The target was a DUF4143 domain-containing protein from Actinomycetes, possibly a single domain of it.

Target sequence: MDVILENRQRQVVAIEVKAASTVRSDDFTGLRRVADRLGDDLIAGIVLYTGTSTLPFGDRMRAVPVSALWQL

Starting nanobody, numbered sequentially along the chain: QVQLQESGGGLVQAGGSLRLSCAASGGTSSIFADGWFRQAPGKEREFVAASFRAVDFKYYADSVRGRFTISRDNAKNTVYLEMNSLKPEDTAVYYCAAAVRLRVDSGFFTSESFWGQGTQVTVSS

Backbone model:
């Protein structure tokens, strides 16, 4: 797990970074462990990747294009 | 707000090298990621490279991996793109971008983004 964002209400977004255009369910293993530890405090687990589409990977888990950080 | 200014673009022969700079000012402590994008005539703006400030991870588009390097000088608030082994297909306007205040809600990934004006890179054969 590479980046953690926490707001003043202790809500957390956890981000893994991946240098590939494809994502698999096992890329979320670390983020799911964080979800288990944080419970509802984790509001999203994100794998940033070089693909083009935002893809769901279960509860609160998504693969997101790295370009989305700049709202592209 | 964050202001970005690119420099270092120009004309270069295929196989050559060029280093782009992106000087940042105003509110720069809130930046969590820096990026380079490019737009060739008649094409969509495409991702080139990105670097996170909190972790030492760098992303590259497949088309530039191994040839381009993103780096940062924190003291100067400047991000660089070193471009080597340039090809005519690298010809584009290059933009630097900064991302601040990442927010995620259940359907969307948002941040505030700031962009430079762009610098032209032309690679002749």
């Amino acid at each position: 797990m590479d980046v953690i964002l926490e707001n003043r209400q202790r809500q957390v977004v956890a981000i893994e970074v991946k240098a590939a255009s494809t994502v698999r369910s096992d890329d979320f293993t670390g983020l799911r462990r964080v979800a288990d530890r944080l419970g509802d405090d984790l509001i999203a687990g994100i794998v940033l990747y070089t693909g083009t589409s935002t893809l769901p990977f279960g509860d609160r888990m998504r693969a997101v294009p790295v370009s989305a950080l700049w709202q592209l | 707000q964050v202001q970005l200014q690119e420099s270092g673009g120009g004309l270069v022969q295929a196989g050559g090298s060029l280093r782009l700079s992106c000087a940042a000012s105003g509110g720069t402590s809130s930046i969590f990621a820096d990026g380079w994008f490019r737009q060739a005539p008649g094409k969509e703006r495409e991702f080139v490279a990105a670097s996170f400030r909190a972790v030492d991870f760098k992303y590259y588009a497949d088309s530039v991996r191994g040839r381009f390097t993103i780096s940062r000088d924190n003291a100067k608030n400047t991000v660089y793109l070193e471009m080597n082994s340039l090809k005519p297909e690298d010809t584009a306007v290059y933009y630097c971008a900064a991302a601040v205040r990442l927010r995620v809600d259940s359907g969307f990934f948002t941040s505030e983004s700031f962009w430079g004006q762009g610098t032209q890179v032309t690679v002749s054969s």

All structures were modelled, and whether a replacement strengthened, weakened or maintained binding was decided by computation, not experiment.

## Mutant 1: F109I

The starting nanobody served as the template, the best design so far. F109I replaced a CDR3 phenylalanine that lay against target L48, V64 and L69. The replacement was predicted to be harmless, and the template was kept. I109 packed on target I46 instead, binder G107 gained a backbone hydrogen bond to target R62, and binder F52 left target V17. The aromatic ring appeared dispensable.

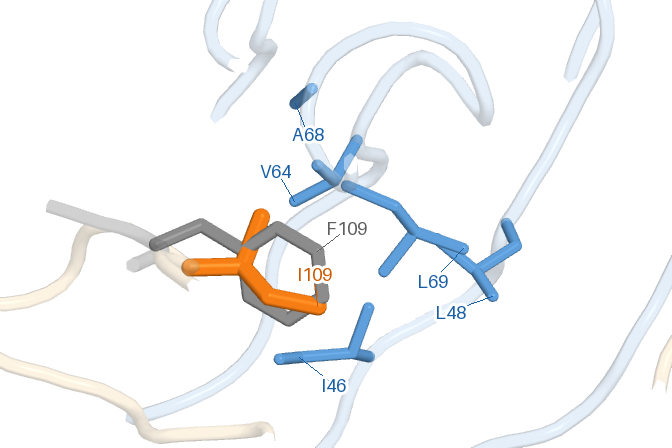
F109I near target I46, L48, V64 and L69, with the old side chain in gray, the new one in orange and target residues in blue. Throughout, dashed lines are the polar contacts of just the one model drawn; only those that persist from model to model count as bonds in the text.

## Mutant 2: F109N

F109N put a polar amide in place of the same ring, next to target L48, V64 and L69. Predicted affinity was about the same, and F109 was retained. The complex could not be modelled reliably, so the contacts did not explain why a hydrophobic patch tolerated asparagine.

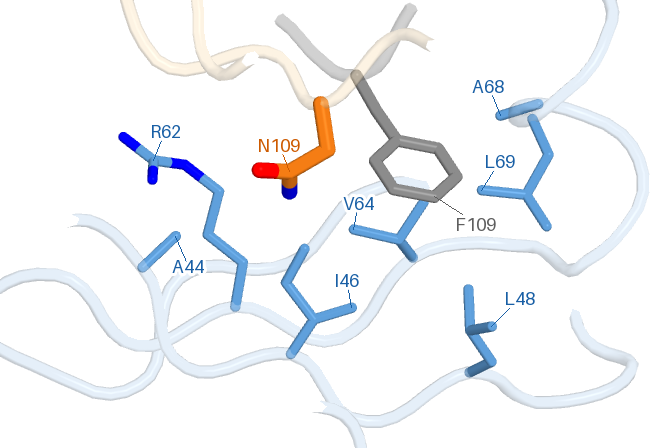
F109N near target I46, L48, V64 and L69.

## Mutant 3: A99E

A99, in CDR3, rested against W70 of the target's C-terminal helix. Its replacement by glutamate was computed to be unfavorable and was discarded. No dependable binding geometry emerged. A longer, charged side chain probably fitted poorly against the largely nonpolar indole.

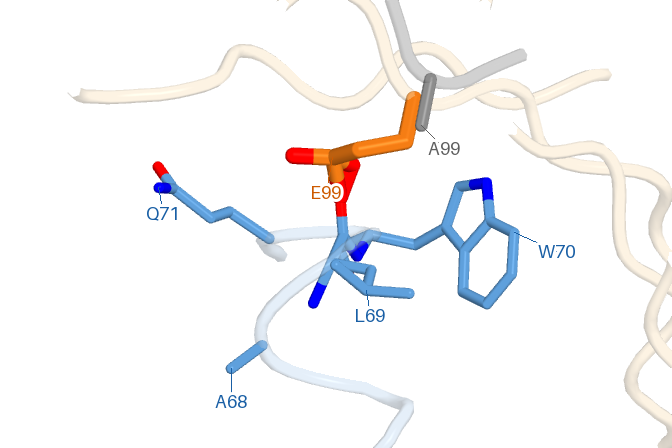
A99E beside target L69, W70 and Q71.

## Mutant 4: S113G

S113G removed a CDR3 side chain that packed on target W70 and hydrogen-bonded to its backbone. The change was computed to be neutral and was not adopted. G113 only grazed W70, while binder V104 reached target I43 and binder G107 formed a backbone hydrogen bond to target R62. Either the serine contributed little or these gains offset its loss.

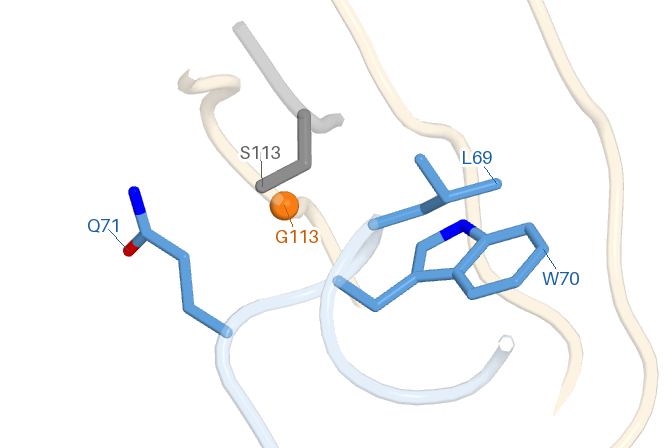
S113G beside target L69, W70 and Q71.

## Mutant 5: A97E

A97, at the base of CDR3, also contacted target W70. With glutamate there, predicted affinity was lower, and the template stood. The mutant's placement on the target was uncertain. The space beside the tryptophan may have been too tight for a larger residue, with burial of a charge a possible added cost.

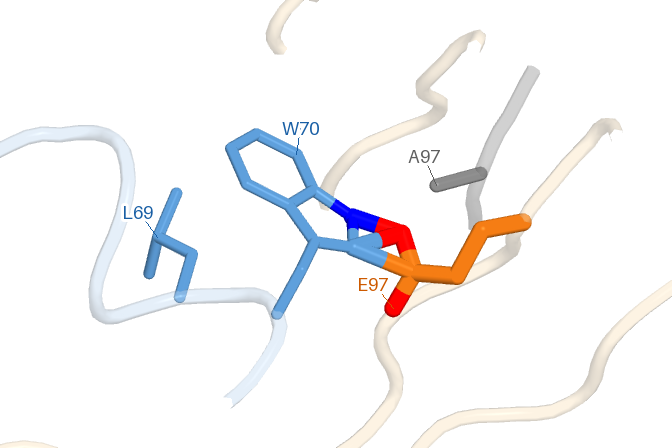
A97E near target L69 and W70.

## Mutant 6: S113T

S113T added a methyl group to the serine that touched target W70 and bonded to its backbone. It was predicted to be harmless, and serine was kept. T113 packed on W70 without the hydrogen bond, again suggesting that this bond was expendable. Binder G107 gained its backbone bond to target R62, whereas binder F37 lost contact with target L72, and binder Y59 lost both its packing and its hydrogen bond with target L48.

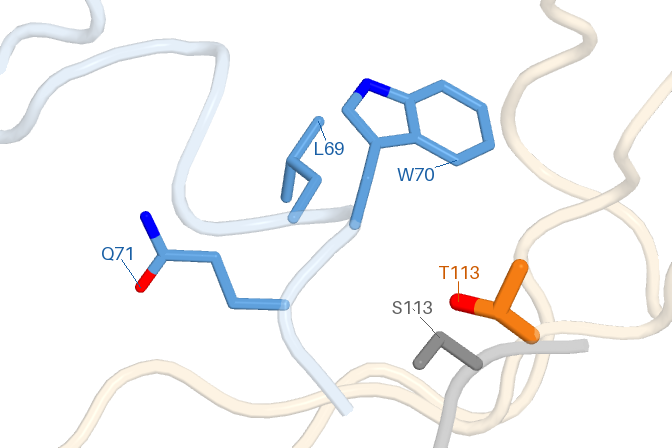
S113T beside target L69, W70 and Q71.

## Mutant 7: A97L

A97L exchanged the alanine lying against target W70 for a larger hydrophobic residue. This was predicted to be harmful and was dropped. No trustworthy model of the complex was obtained. Since leucine and glutamate both fared worse than alanine, size was a likelier common cause than charge.

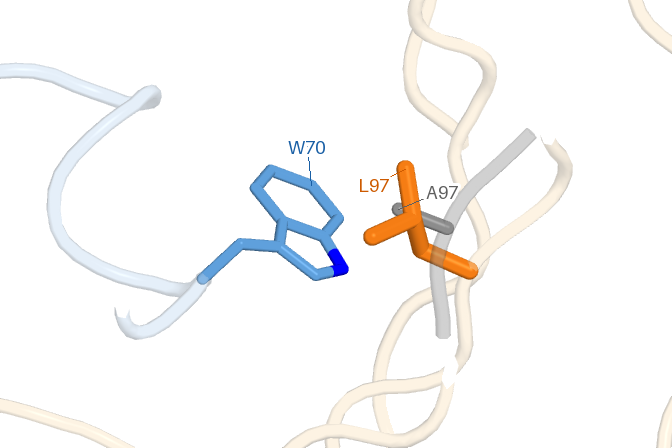
A97L beside target W70.

## Mutant 8: V104N

V104, in the middle of CDR3, packed on V13 in a target strand. Substituting asparagine gave lower predicted affinity, so the template was unchanged. The binding mode was poorly defined. The amide presumably sacrificed a hydrophobic contact without finding a polar partner to compensate.

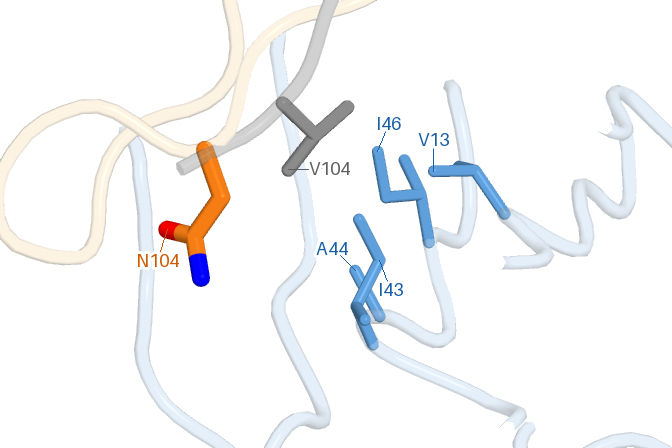
V104N near target V13, I43, A44 and I46.

## Mutant 9: G35R

G35R introduced a long, positively charged side chain at a CDR1 glycine that made only marginal contact with target W70. The computed effect was unfavorable, and glycine was retained. The model did not settle on a reliable complex. Glycine probably left room for the tryptophan that arginine would have obstructed.

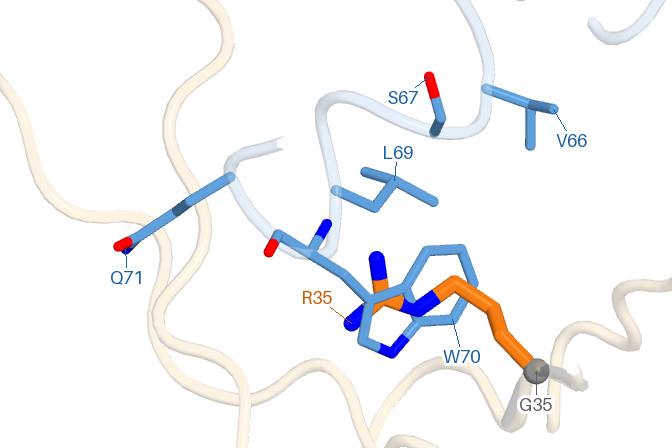
G35R, overlaid on the template's pose, near target V66, S67, L69, W70 and Q71.

## Mutant 10: V104I

V104I added a carbon to the valine that lay on target V13. The replacement was predicted to be helpful, and this mutant became the template. I104 kept V13 and also reached L5, E6, N7 and V12 on the target's strands, although binder Y59 lost its hydrogen bonds to the backbone of target K18 and L48. Broader packing likely outweighed that loss. Together with V104N, this suggested a preference for a nonpolar side chain here.

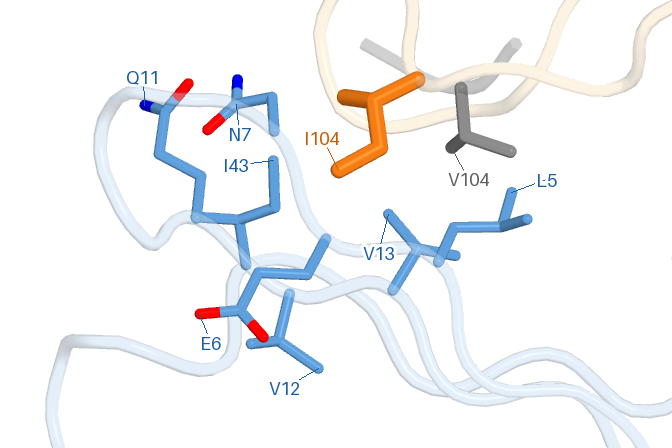
V104I, with the previous binder overlaid on the new pose, near target L5, E6, N7, V12 and V13.

## Mutant 11: S111G

In the V104I template, the side chain of CDR3 residue S111 hydrogen-bonded to the backbone of target L69, and its backbone bonded to target Q71. Replacing it with glycine was computed to be strongly unfavorable, and the mutant was set aside. Its bound arrangement could not be assigned with confidence. Glycine removed the hydroxyl that engaged the end of the target helix and may also have loosened the loop.

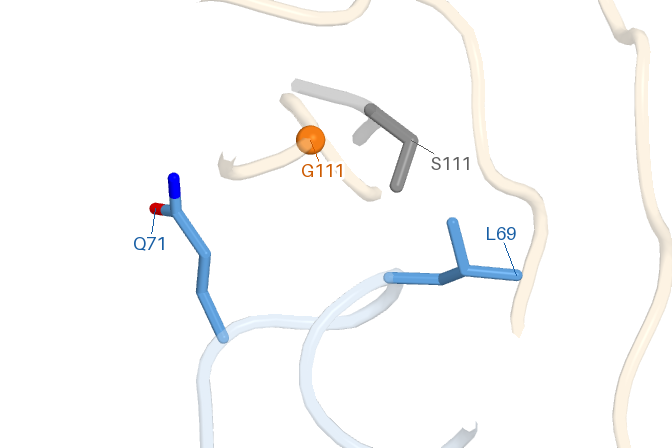
S111G beside target L69 and Q71.

## Mutant 12: S113E

S113E placed a carboxylate where serine packed on target W70 and bonded to its backbone. Predicted affinity was much lower, and the template was kept. No credible pose was found. Because glycine and threonine were tolerated without the hydrogen bond, the likelier cause was glutamate's length or its negative charge, which would sit poorly near the carbonyls at a helix's C-terminal end.

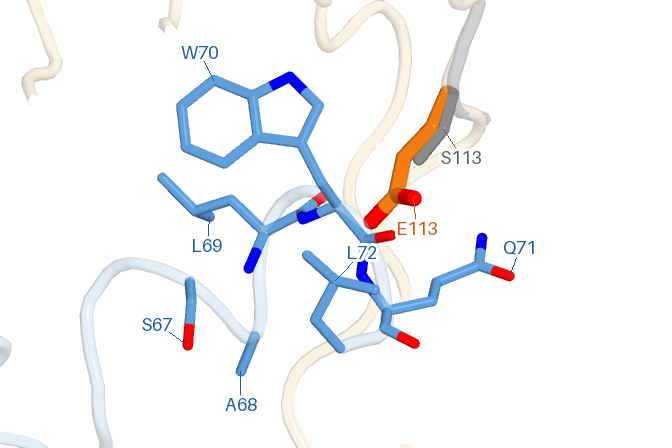
S113E, overlaid on the template's pose, near target L69, W70, Q71 and L72.

## Mutant 13: V55T

V55T swapped a methyl for a hydroxyl at a CDR2 position that, in this template, only brushed target D2. The change was computed to be favorable, making V104I+V55T the template. T55 likewise scarcely met D2, and binder F57 lost its packing on target V17. The contacts did not account for the gain, though a polar residue may have suited an interface edge near an aspartate.

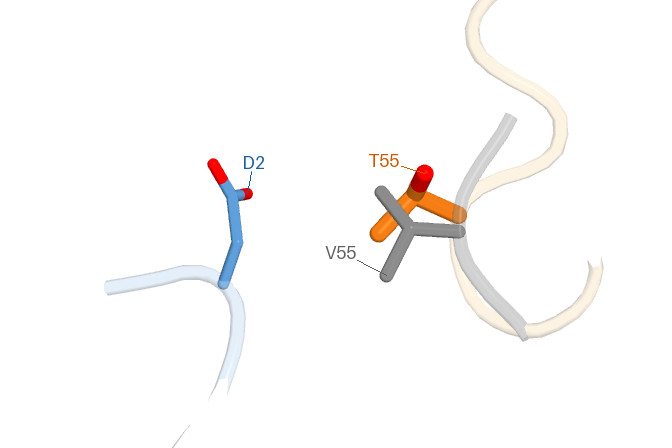
V55T near target D2.

## Mutant 14: F108G

F108G removed a CDR3 ring that, in this template, packed on target I46, R62 and V64. Predicted affinity was higher, and the replacement was carried forward with V104I and V55T. G108 made only glancing contact with target V13, I46 and R62, while neighboring binder G107 gained a backbone hydrogen bond to R62. Less bulk or more flexibility may have let the loop settle against the strands. The bond alone was an unlikely explanation, since it had also appeared in neutral mutants.

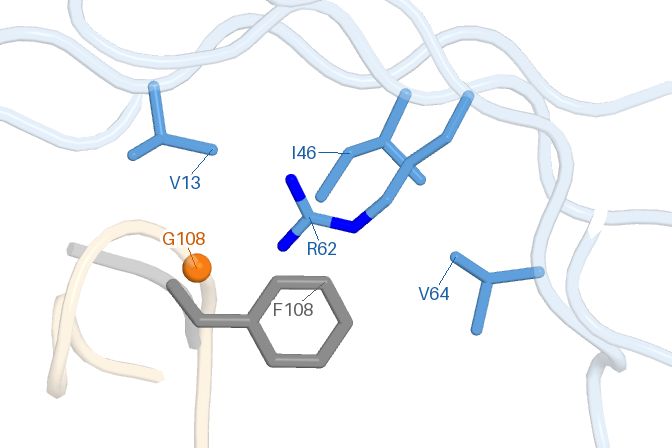
F108G near target V13, I46, R62 and V64.

## Mutant 15: S111T

S111T put threonine in place of the serine that hydrogen-bonded to target L69 and Q71. This was predicted to be harmless, and the template retained serine. T111 preserved both interactions and added packing on L69. The contrast with glycine suggested that a small hydroxyl-bearing side chain mattered, while the extra methyl added little.

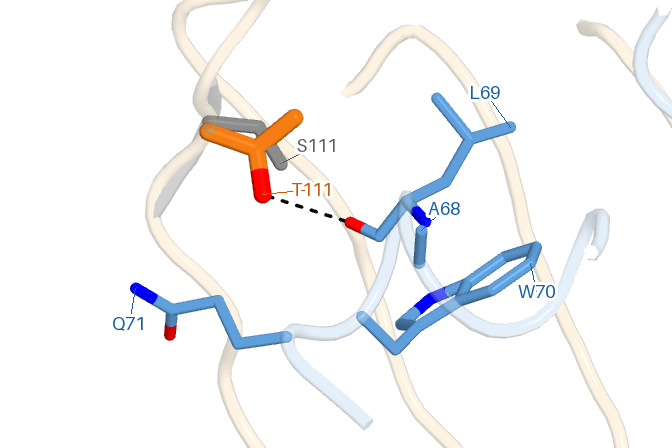
S111T beside target A68, L69, W70 and Q71.

## Mutant 16: G107S

G107S added a side chain to the CDR3 glycine whose backbone hydrogen-bonded to target R62. The replacement was predicted to be harmful and was not kept. S107 maintained the bond, but binder F109 lost its packing on target I15. Serine may have restricted a loop conformation that glycine allowed, shifting the nearby ring.

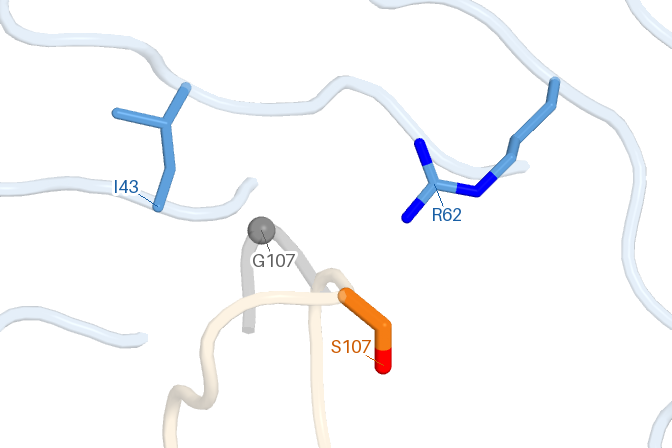
G107S near target I43 and R62.

## Final design and target preferences

The best design was V104I+V55T+F108G. Its predicted affinity was much higher than that of the starting nanobody, and its interface was modelled with confidence.

Final sequence: QVQLQESGGGLVQAGGSLRLSCAASGGTSSIFADGWFRQAPGKEREFVAASFRATDFKYYADSVRGRFTISRDNAKNTVYLEMNSLKPEDTAVYYCAAAVRLRIDSGGFTSESFWGQGTQVTVSS

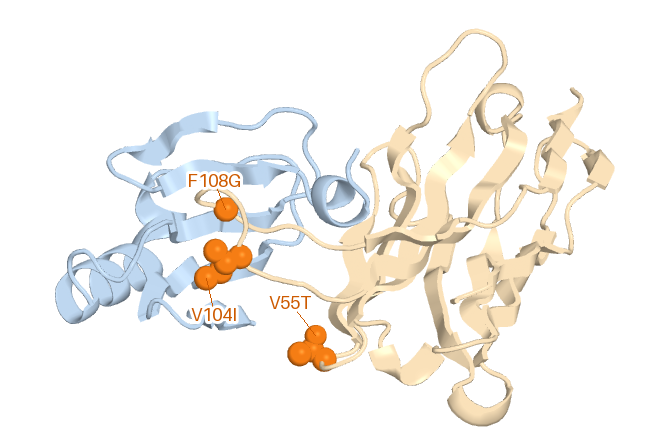
The final complex, with the target in pale blue, the binder in pale orange and side chains that differ from the start as orange spheres.

The modelled interface centered on target W70, surrounded by binder A33, F37, A50, A97, A99, S113 and W115. The predictions favored small residues close to this tryptophan: glycine at binder position 35, alanine at 97 and 99, and serine, glycine or threonine at 113. At binder position 111 they favored serine or threonine, whose hydroxyl could bond to the backbone of target L69.

On the target's strands, the predictions favored isoleucine at binder position 104, covering target L5 to N7 and Q11 to V13, and glycines at binder positions 107 and 108 near target R62. Threonine was preferred to valine at peripheral binder position 55, for unclear reasons. Binder F109 covered a hydrophobic patch that included target I15, I46, L48, V64 and L69, although its ring had been replaceable in the starting design. Binder F32, F47, F52, Y59, D62 and L102 also made contacts but were not varied.

The predictions argued against adding bulk or charge around target W70, placing a polar amide at binder position 104, removing the hydroxyl at 111, or replacing the glycine at 107 with serine.